Swaps in a minibinder against HigA

The starting design is a 72-residue minibinder that lays two helices across killer suppression protein HigA.

Starting design: QSEKARRLEAQIKELKEIRRALKAQTKVLDDEYEEAEEEDEEDIEAQIEATSETRRAVYRGIVILEDELEAQ

HigA target: MKITYKNKKLEKSLTDDKELIKTYGELAKKIKQRVKELTEADSLLVISQLPALRLHPYKGNRIGEWSIDIKENWRIIFEIAQDPIPKQDGGGVNLLLITAIEVVSVEDPH

Backbone model:
Amino acid sequence: MKITYKNKKLEKSLTDDKELIKTYGELAKKIKQRVKELTEADSLLVISQLPALRLHPYKGNRIGEWSIDIKENWRIIFEIAQDPIPKQDGGGVNLLLITAIEVVSVEDPH
Amino acid sequence: QSEKARRLEAQIKELKEIRRALKAQTKVLDDEYEEAEEEDEEDIEAQIEATSETRRAVYRGIVILEDELEAQ
Repeated sequence: MKITYKNKKLEKSLTDDKELIKTYGELAKKIKQRVKELTEADSLLVISQLPALRLHPYKGNRIGEWSIDIKENWRIIFEIAQDPIPKQDGGGVNLLLITAIEVVSVEDPH
Repeated sequence: QSEKARRLEAQIKELKEIRRALKAQTKVLDDEYEEAEEEDEEDIEAQIEATSETRRAVYRGIVILEDELEAQ
């Protein structure tokens, strides 16, 4: 998919190997794997089929954000970077047509 | 075309314009960060983070209003 980032610092921390290791230490290898999986997937439907990633949308005060797992409690948080957001019949997001996302955070909810 | 739907569409358009402006501001701040002295980097980074948090809030507002419009 097309991957953009909320700002340059976040982009460098996830795409530059030196910054990735400096920022995330032991998680760097797994984060690099996750970014590669996001980049190589043709759509969000492909990501939904990877059980280890546990793709899901947030609700409530985080509505519009989506999560995939890195390792343990660490997650990559992103938004759909398409306007309008592709919908299927009945109003749900059409994962097959999601081909662009914007990464907004890497976080541990604990 | 109902008046409520027109109001929602206008609000969505306004929020999208605000979000676009905040994205442009992030780009300006990113460029300033790249050229800043080390002692100024923390302040510029704080402005980037504040702008990014505002962008996320504006985006949530857009999602909520678009869902409401779809229900019309």

The binder's acidic side chains meet target Lys6, Lys9, Lys12 and Lys87, while its basic ones meet target Glu65, Glu79, Asp83 and Glu102. Binder Val63 and Ile64 rest against target Ile63. All structures and binding changes here are computed, and none is confirmed by measurement. Each mutant is compared with the parent sequence, the best design so far.

1. What happens to binding with p.Asp30Trp/p.Arg60Trp? Prediction: It falls sharply. In the parent sequence, Asp30 and Arg60 hydrogen-bond to the target backbone at Lys8 and Asn61, respectively. The mutant cannot be placed reliably. Bulky rings may disrupt those bonds, but neither swap can be blamed alone.

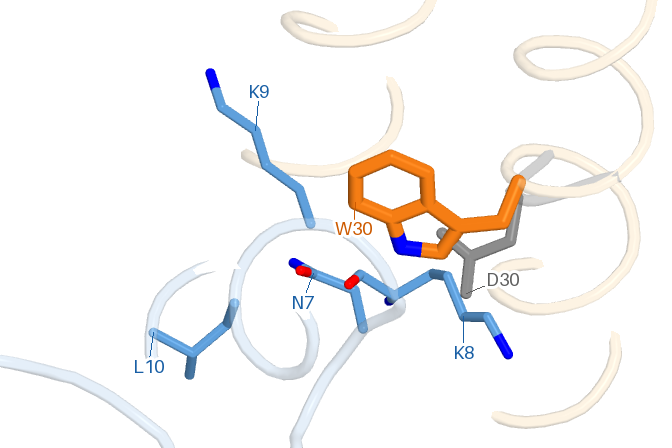
p.Asp30Trp, overlaid on the parent's pose, with the old side chain gray, the new one orange and target Asn7, Lys8, Lys9 and Leu10 blue. Each close-up shows one of several predicted models, with close polar atoms joined by dashes; some don't hold up in repeat predictions, and the text doesn't count them.

2. Does p.Glu45Asp/p.Tyr59Asn tend to improve or spoil binding? Prediction: It tends to improve it. The shorter Asp45 keeps the salt bridge to target Lys9, and Asn59 leaves target Gly64 but still touches Glu79. Binder Ser52 gains a hydrogen bond to target Asn7, and binder Arg56 reaches target Val104. The swaps' contributions are not separated, and both carry forward.

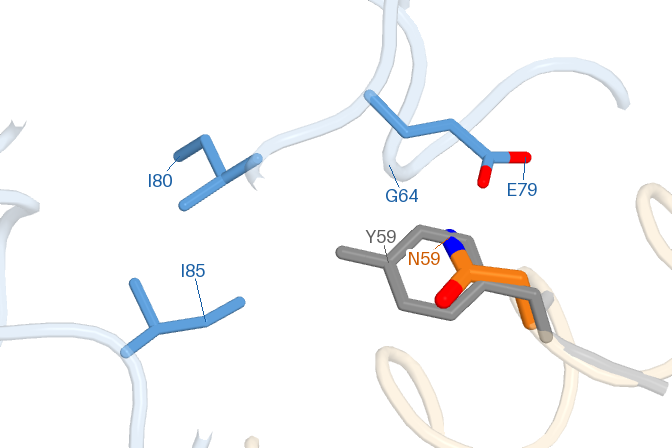
p.Tyr59Asn beside target Gly64 and Glu79.

3. Should we expect p.Asp30Trp/p.Val63Asn to improve the binder? Prediction: No, expect a steep decline. Asp30 normally lies against target Asn7 and Lys8, and binder Val63 covers target Ile63 and Gly64. No dependable pose emerges, perhaps because one site gains bulk and the other becomes polar.

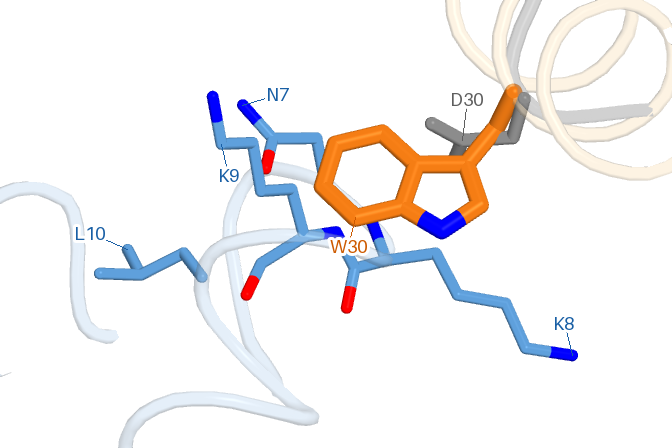
p.Asp30Trp, overlaid on the parent's pose, near target Asn7 and Lys8.

4. How does binding respond to p.Lys16Gly/p.Arg55His? Prediction: It decreases greatly. The parent's Lys16 pairs with target Asp83, and its Arg55 with target Glu102. The mutant's placement is uncertain, but both positive charges are probably gone, and glycine may loosen the first helix.

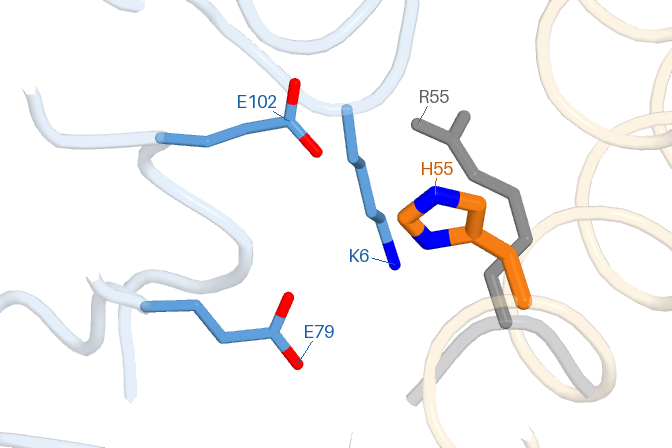
p.Arg55His with target Lys6, Glu79 and Glu102.

5. Is p.Arg56His/p.Asn59Leu likely to help or harm binding? Prediction: It is likely to harm it. His56 gives up the salt bridge to target Glu65 and hydrogen-bonds to target Glu102, while Leu59 adds contact with target Ile85. The binder shifts, losing its salt bridge from Lys16 and its hydrogen bond from Asp30, which may outweigh the new contacts.

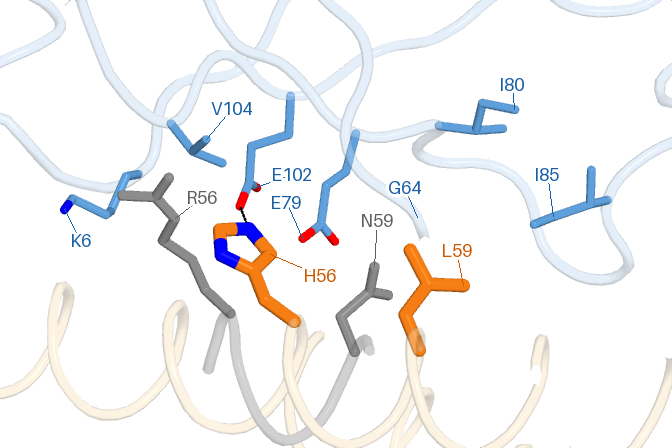
p.Arg56His/p.Asn59Leu among target Glu79, Ile85, Glu102 and Val104.

6. Would p.Arg56Lys make a better binder? Prediction: No, expect a decline. Lys56 stays positive but loses target Glu65 and Val104, and sits near the like charge of target Lys6. Arginine's reach and broad tip seem to matter beyond its charge.

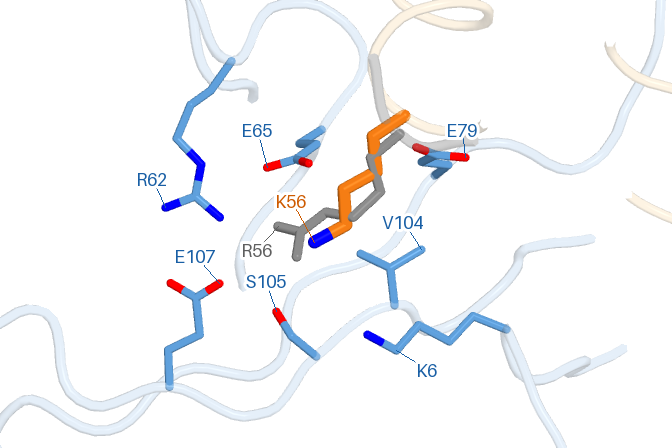
p.Arg56Lys with target Lys6, Glu65 and Val104.

7. What does p.Arg60Gln/p.Asp67Pro do to binding? Prediction: It stays about the same. Gln60 preserves the hydrogen bond to the backbone of target Asn61. Pro67 loses the salt bridge to target Lys87, perhaps tolerably because binder Glu70 also pairs there. Neither swap is kept.

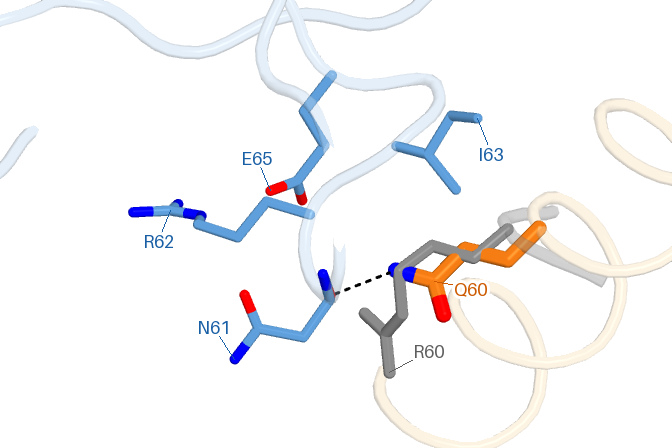
p.Arg60Gln beside target Asn61, Arg62 and Ile63.

8. Does p.Thr26Ile tend to strengthen or weaken binding? Prediction: It tends to strengthen it. Ile26 lies against target Asn7, as threonine does. Binder Lys23 and Arg55 gain salt bridges to target Glu102 and Glu79, respectively, although hydrogen bonds to target Lys6 and Asn7 disappear. Isoleucine suits a helix better and may settle this region. It joins the parent sequence.

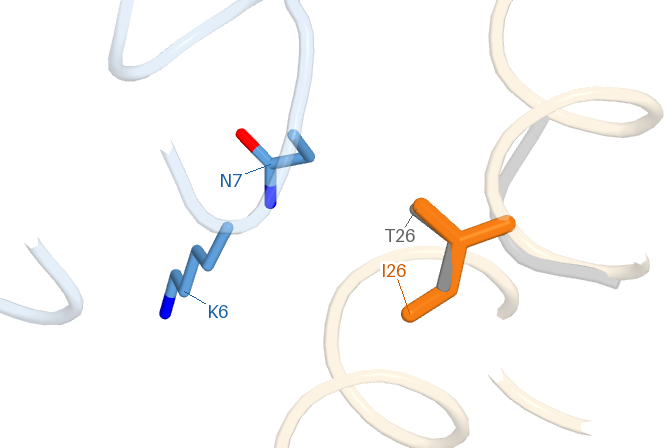
p.Thr26Ile near target Lys6 and Asn7.

9. If we introduce p.Glu17Gln, should the binder improve? Prediction: No, expect a large decline. Glu17 has no regular partner on HigA, whereas Gln17 hydrogen-bonds to target Asp42 in a different pose. The lost charge may help orient the binder, though the contacts do not show how.

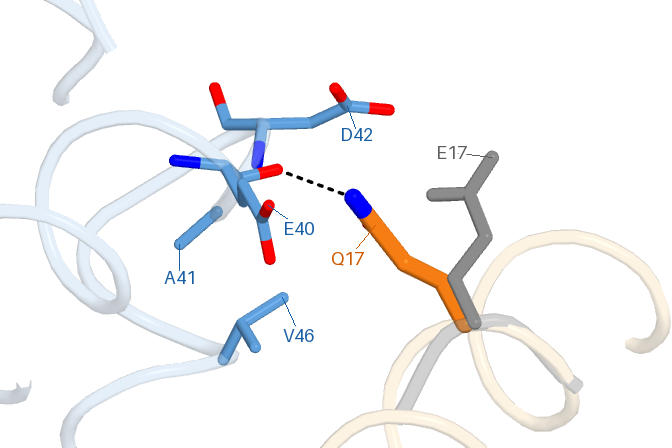
p.Glu17Gln near target Asp42, with the old binder overlaid on the new pose.

10. What happens to binding with p.Arg55Lys/p.Asn59Tyr? Prediction: It drops steeply. Arg55 bridges target Glu79 and Glu102, but Lys55 holds only the latter. Tyr59 regains target Gly64, while binder Lys23 loses its salt bridge. Lysine may be less able to span neighbouring acids.

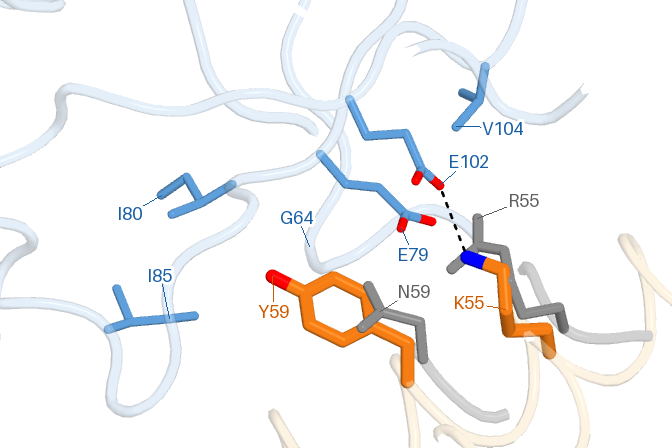
p.Arg55Lys/p.Asn59Tyr with target Gly64, Glu79 and Glu102.

11. Does p.Asn59Tyr alone tend to improve or spoil binding? Prediction: It tends to spoil it. The ring adds contact with target Gly64, yet binder Arg19 loses its salt bridge to target Asp83. The decline is milder than the previous mutant's, suggesting that Lys55 carries its own cost there.

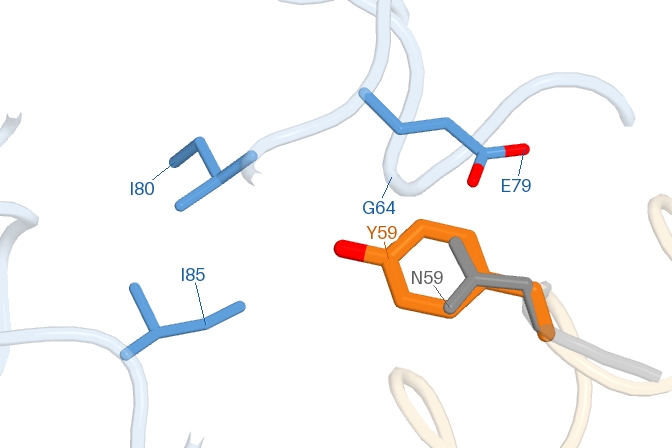
p.Asn59Tyr beside target Gly64 and Glu79.

12. Should we expect a gain from p.Arg20Ala/p.Asn59Phe? Prediction: Yes, improvement is expected. Binder position 20 has no lasting target contact before or after. Phe59 lies against target Gly64 and Glu79, and binder Arg19 loses target Asp83, both as with tyrosine. Tyrosine's hydroxyl may therefore be its drawback, although helix-friendly Ala20 could also explain the gain. Both swaps carry forward.

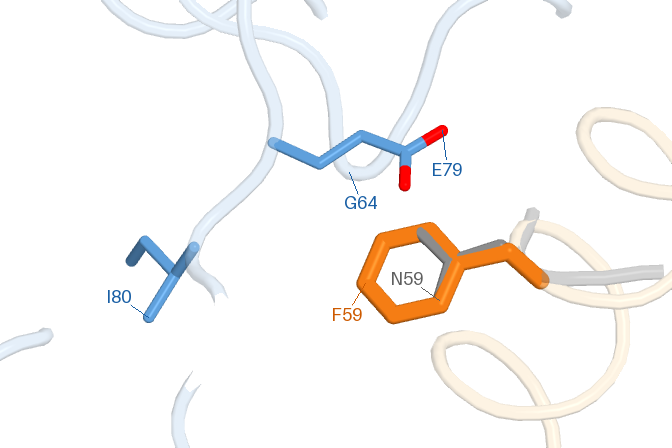
p.Asn59Phe beside target Gly64, Glu79 and Ile80.

13. How does binding change with p.Asp45Trp/p.Val63Asn? Prediction: It decreases sharply. The swaps remove the acid paired with target Lys9 and the nonpolar side chain against target Ile63, leaving no trustworthy pose. Asn63 again accompanies a large loss, but its own effect is not isolated.

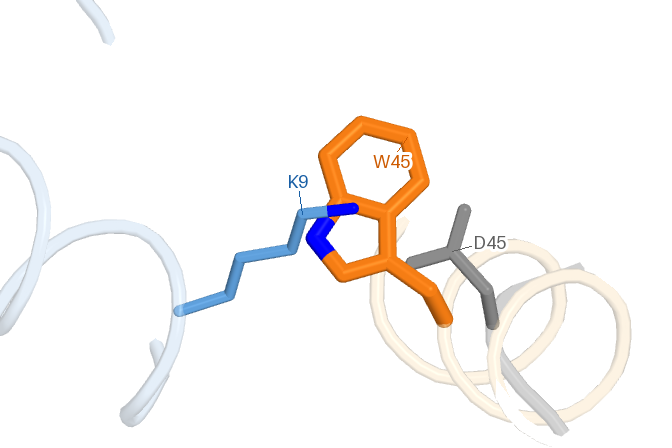
p.Asp45Trp near target Lys9.

14. Is p.Asp30Ser/p.Arg56Lys likely to help or harm binding? Prediction: It is likely to harm it badly. The mutant has no clear placement. Lys56 alone is less damaging in an earlier parent, which suggests that the fit of Asp30 against target Asn7 and Lys8 also matters.

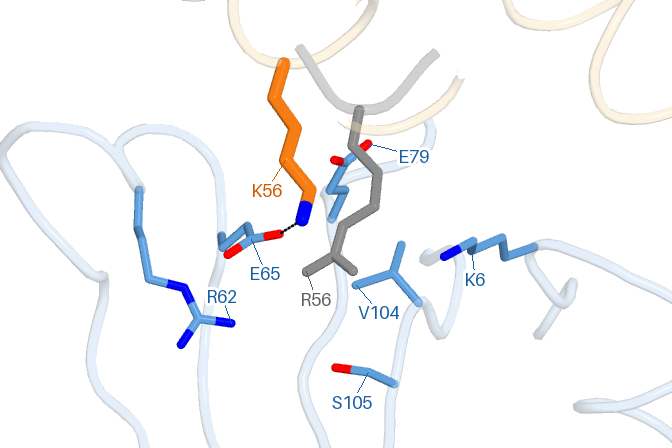
p.Arg56Lys among target Lys6, Arg62 and Glu65.

15. Would p.Lys16Asn/p.Ser52Asp improve the binder? Prediction: No, expect no meaningful change. Asp52 trades a hydrogen bond to target Asn7 for a salt bridge to target Lys6. Asn16 makes the opposite trade at target Asp83, so a gain and a loss may cancel. The parent sequence stays.

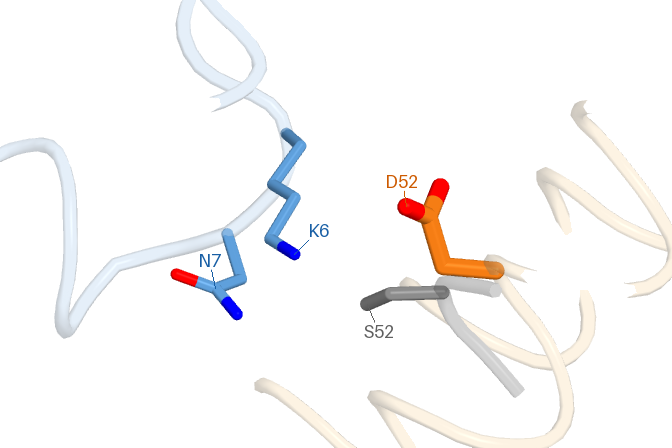
p.Ser52Asp near target Lys6 and Asn7.

16. What does p.Gln25Arg/p.Ser52Asp do to binding? Prediction: Binding increases. Asp52 again pairs with target Lys6, now with binder Lys16 intact. Neither Gln25 nor Arg25 steadily touches HigA, so the new salt bridge is a plausible cause, though Arg25 may help indirectly. Both swaps are kept.

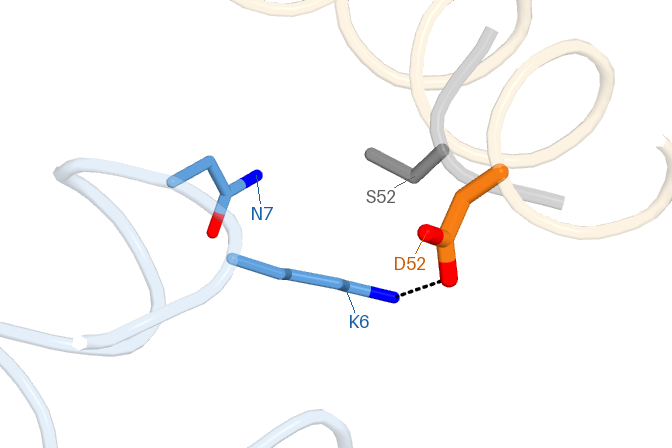
p.Ser52Asp with target Lys6 and Asn7.

17. Does p.Arg56Gln tend to improve or spoil binding? Prediction: It tends to spoil it severely. Neutral Gln56 avoids the like charges of target Lys6 and Arg62 but only grazes target Glu65 and Glu79. Binder Glu70 also loses target Lys87. Arginine's salt bridge appears to be worth the nearby repulsion.

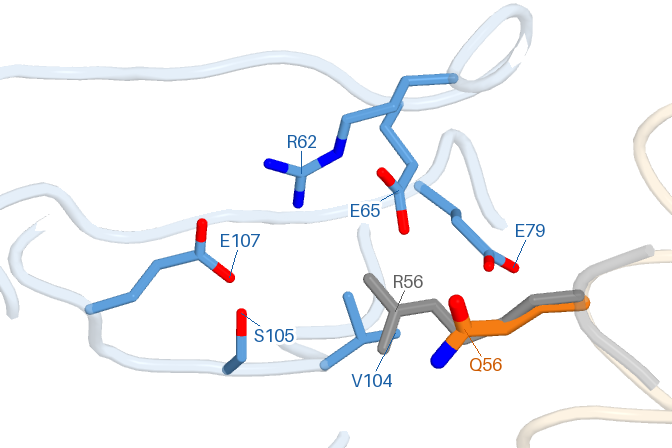
p.Arg56Gln among target Arg62, Glu65 and Glu79.

The best design overall is mutant 16, predicted to bind far better than the start and modelled with a confident interface. Relative to the start, it carries p.Arg20Ala/p.Gln25Arg/p.Thr26Ile/p.Glu45Asp/p.Ser52Asp/p.Tyr59Phe.

Final design: QSEKARRLEAQIKELKEIRAALKARIKVLDDEYEEAEEEDEEDIDAQIEATDETRRAVFRGIVILEDELEAQ

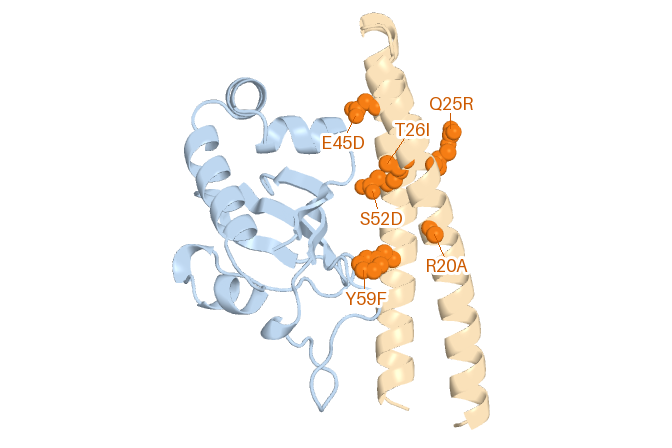
The final complex, with HigA pale blue, the binder pale orange and side chains that differ from the start as orange spheres.

The predictions favor a binder that matches HigA's charges patch by patch. Binder Asp52, Asp45 and Glu34 face target Lys6, Lys9 and Lys12, with binder Asp30 at the backbone of target Lys8. Binder Lys16, Lys23, Arg55 and Arg56 face target Asp83, Glu102, Glu79 and Glu65. Arginine at 56 is the clearest preference, since both lysine and glutamine fall short.

For packing, they favor binder Ile26, and probably Phe59 and Val63 over the target's Ile63–Gly64 loop. Binder position 60 appears to accept arginine or glutamine for its hydrogen bond to the target backbone. The predictions disfavor Tyr59 and Gln17 in the binder and, on the weaker evidence of paired swaps, Lys55, Asn63, Gly16, replacing Asp30, or putting tryptophan at polar contacts.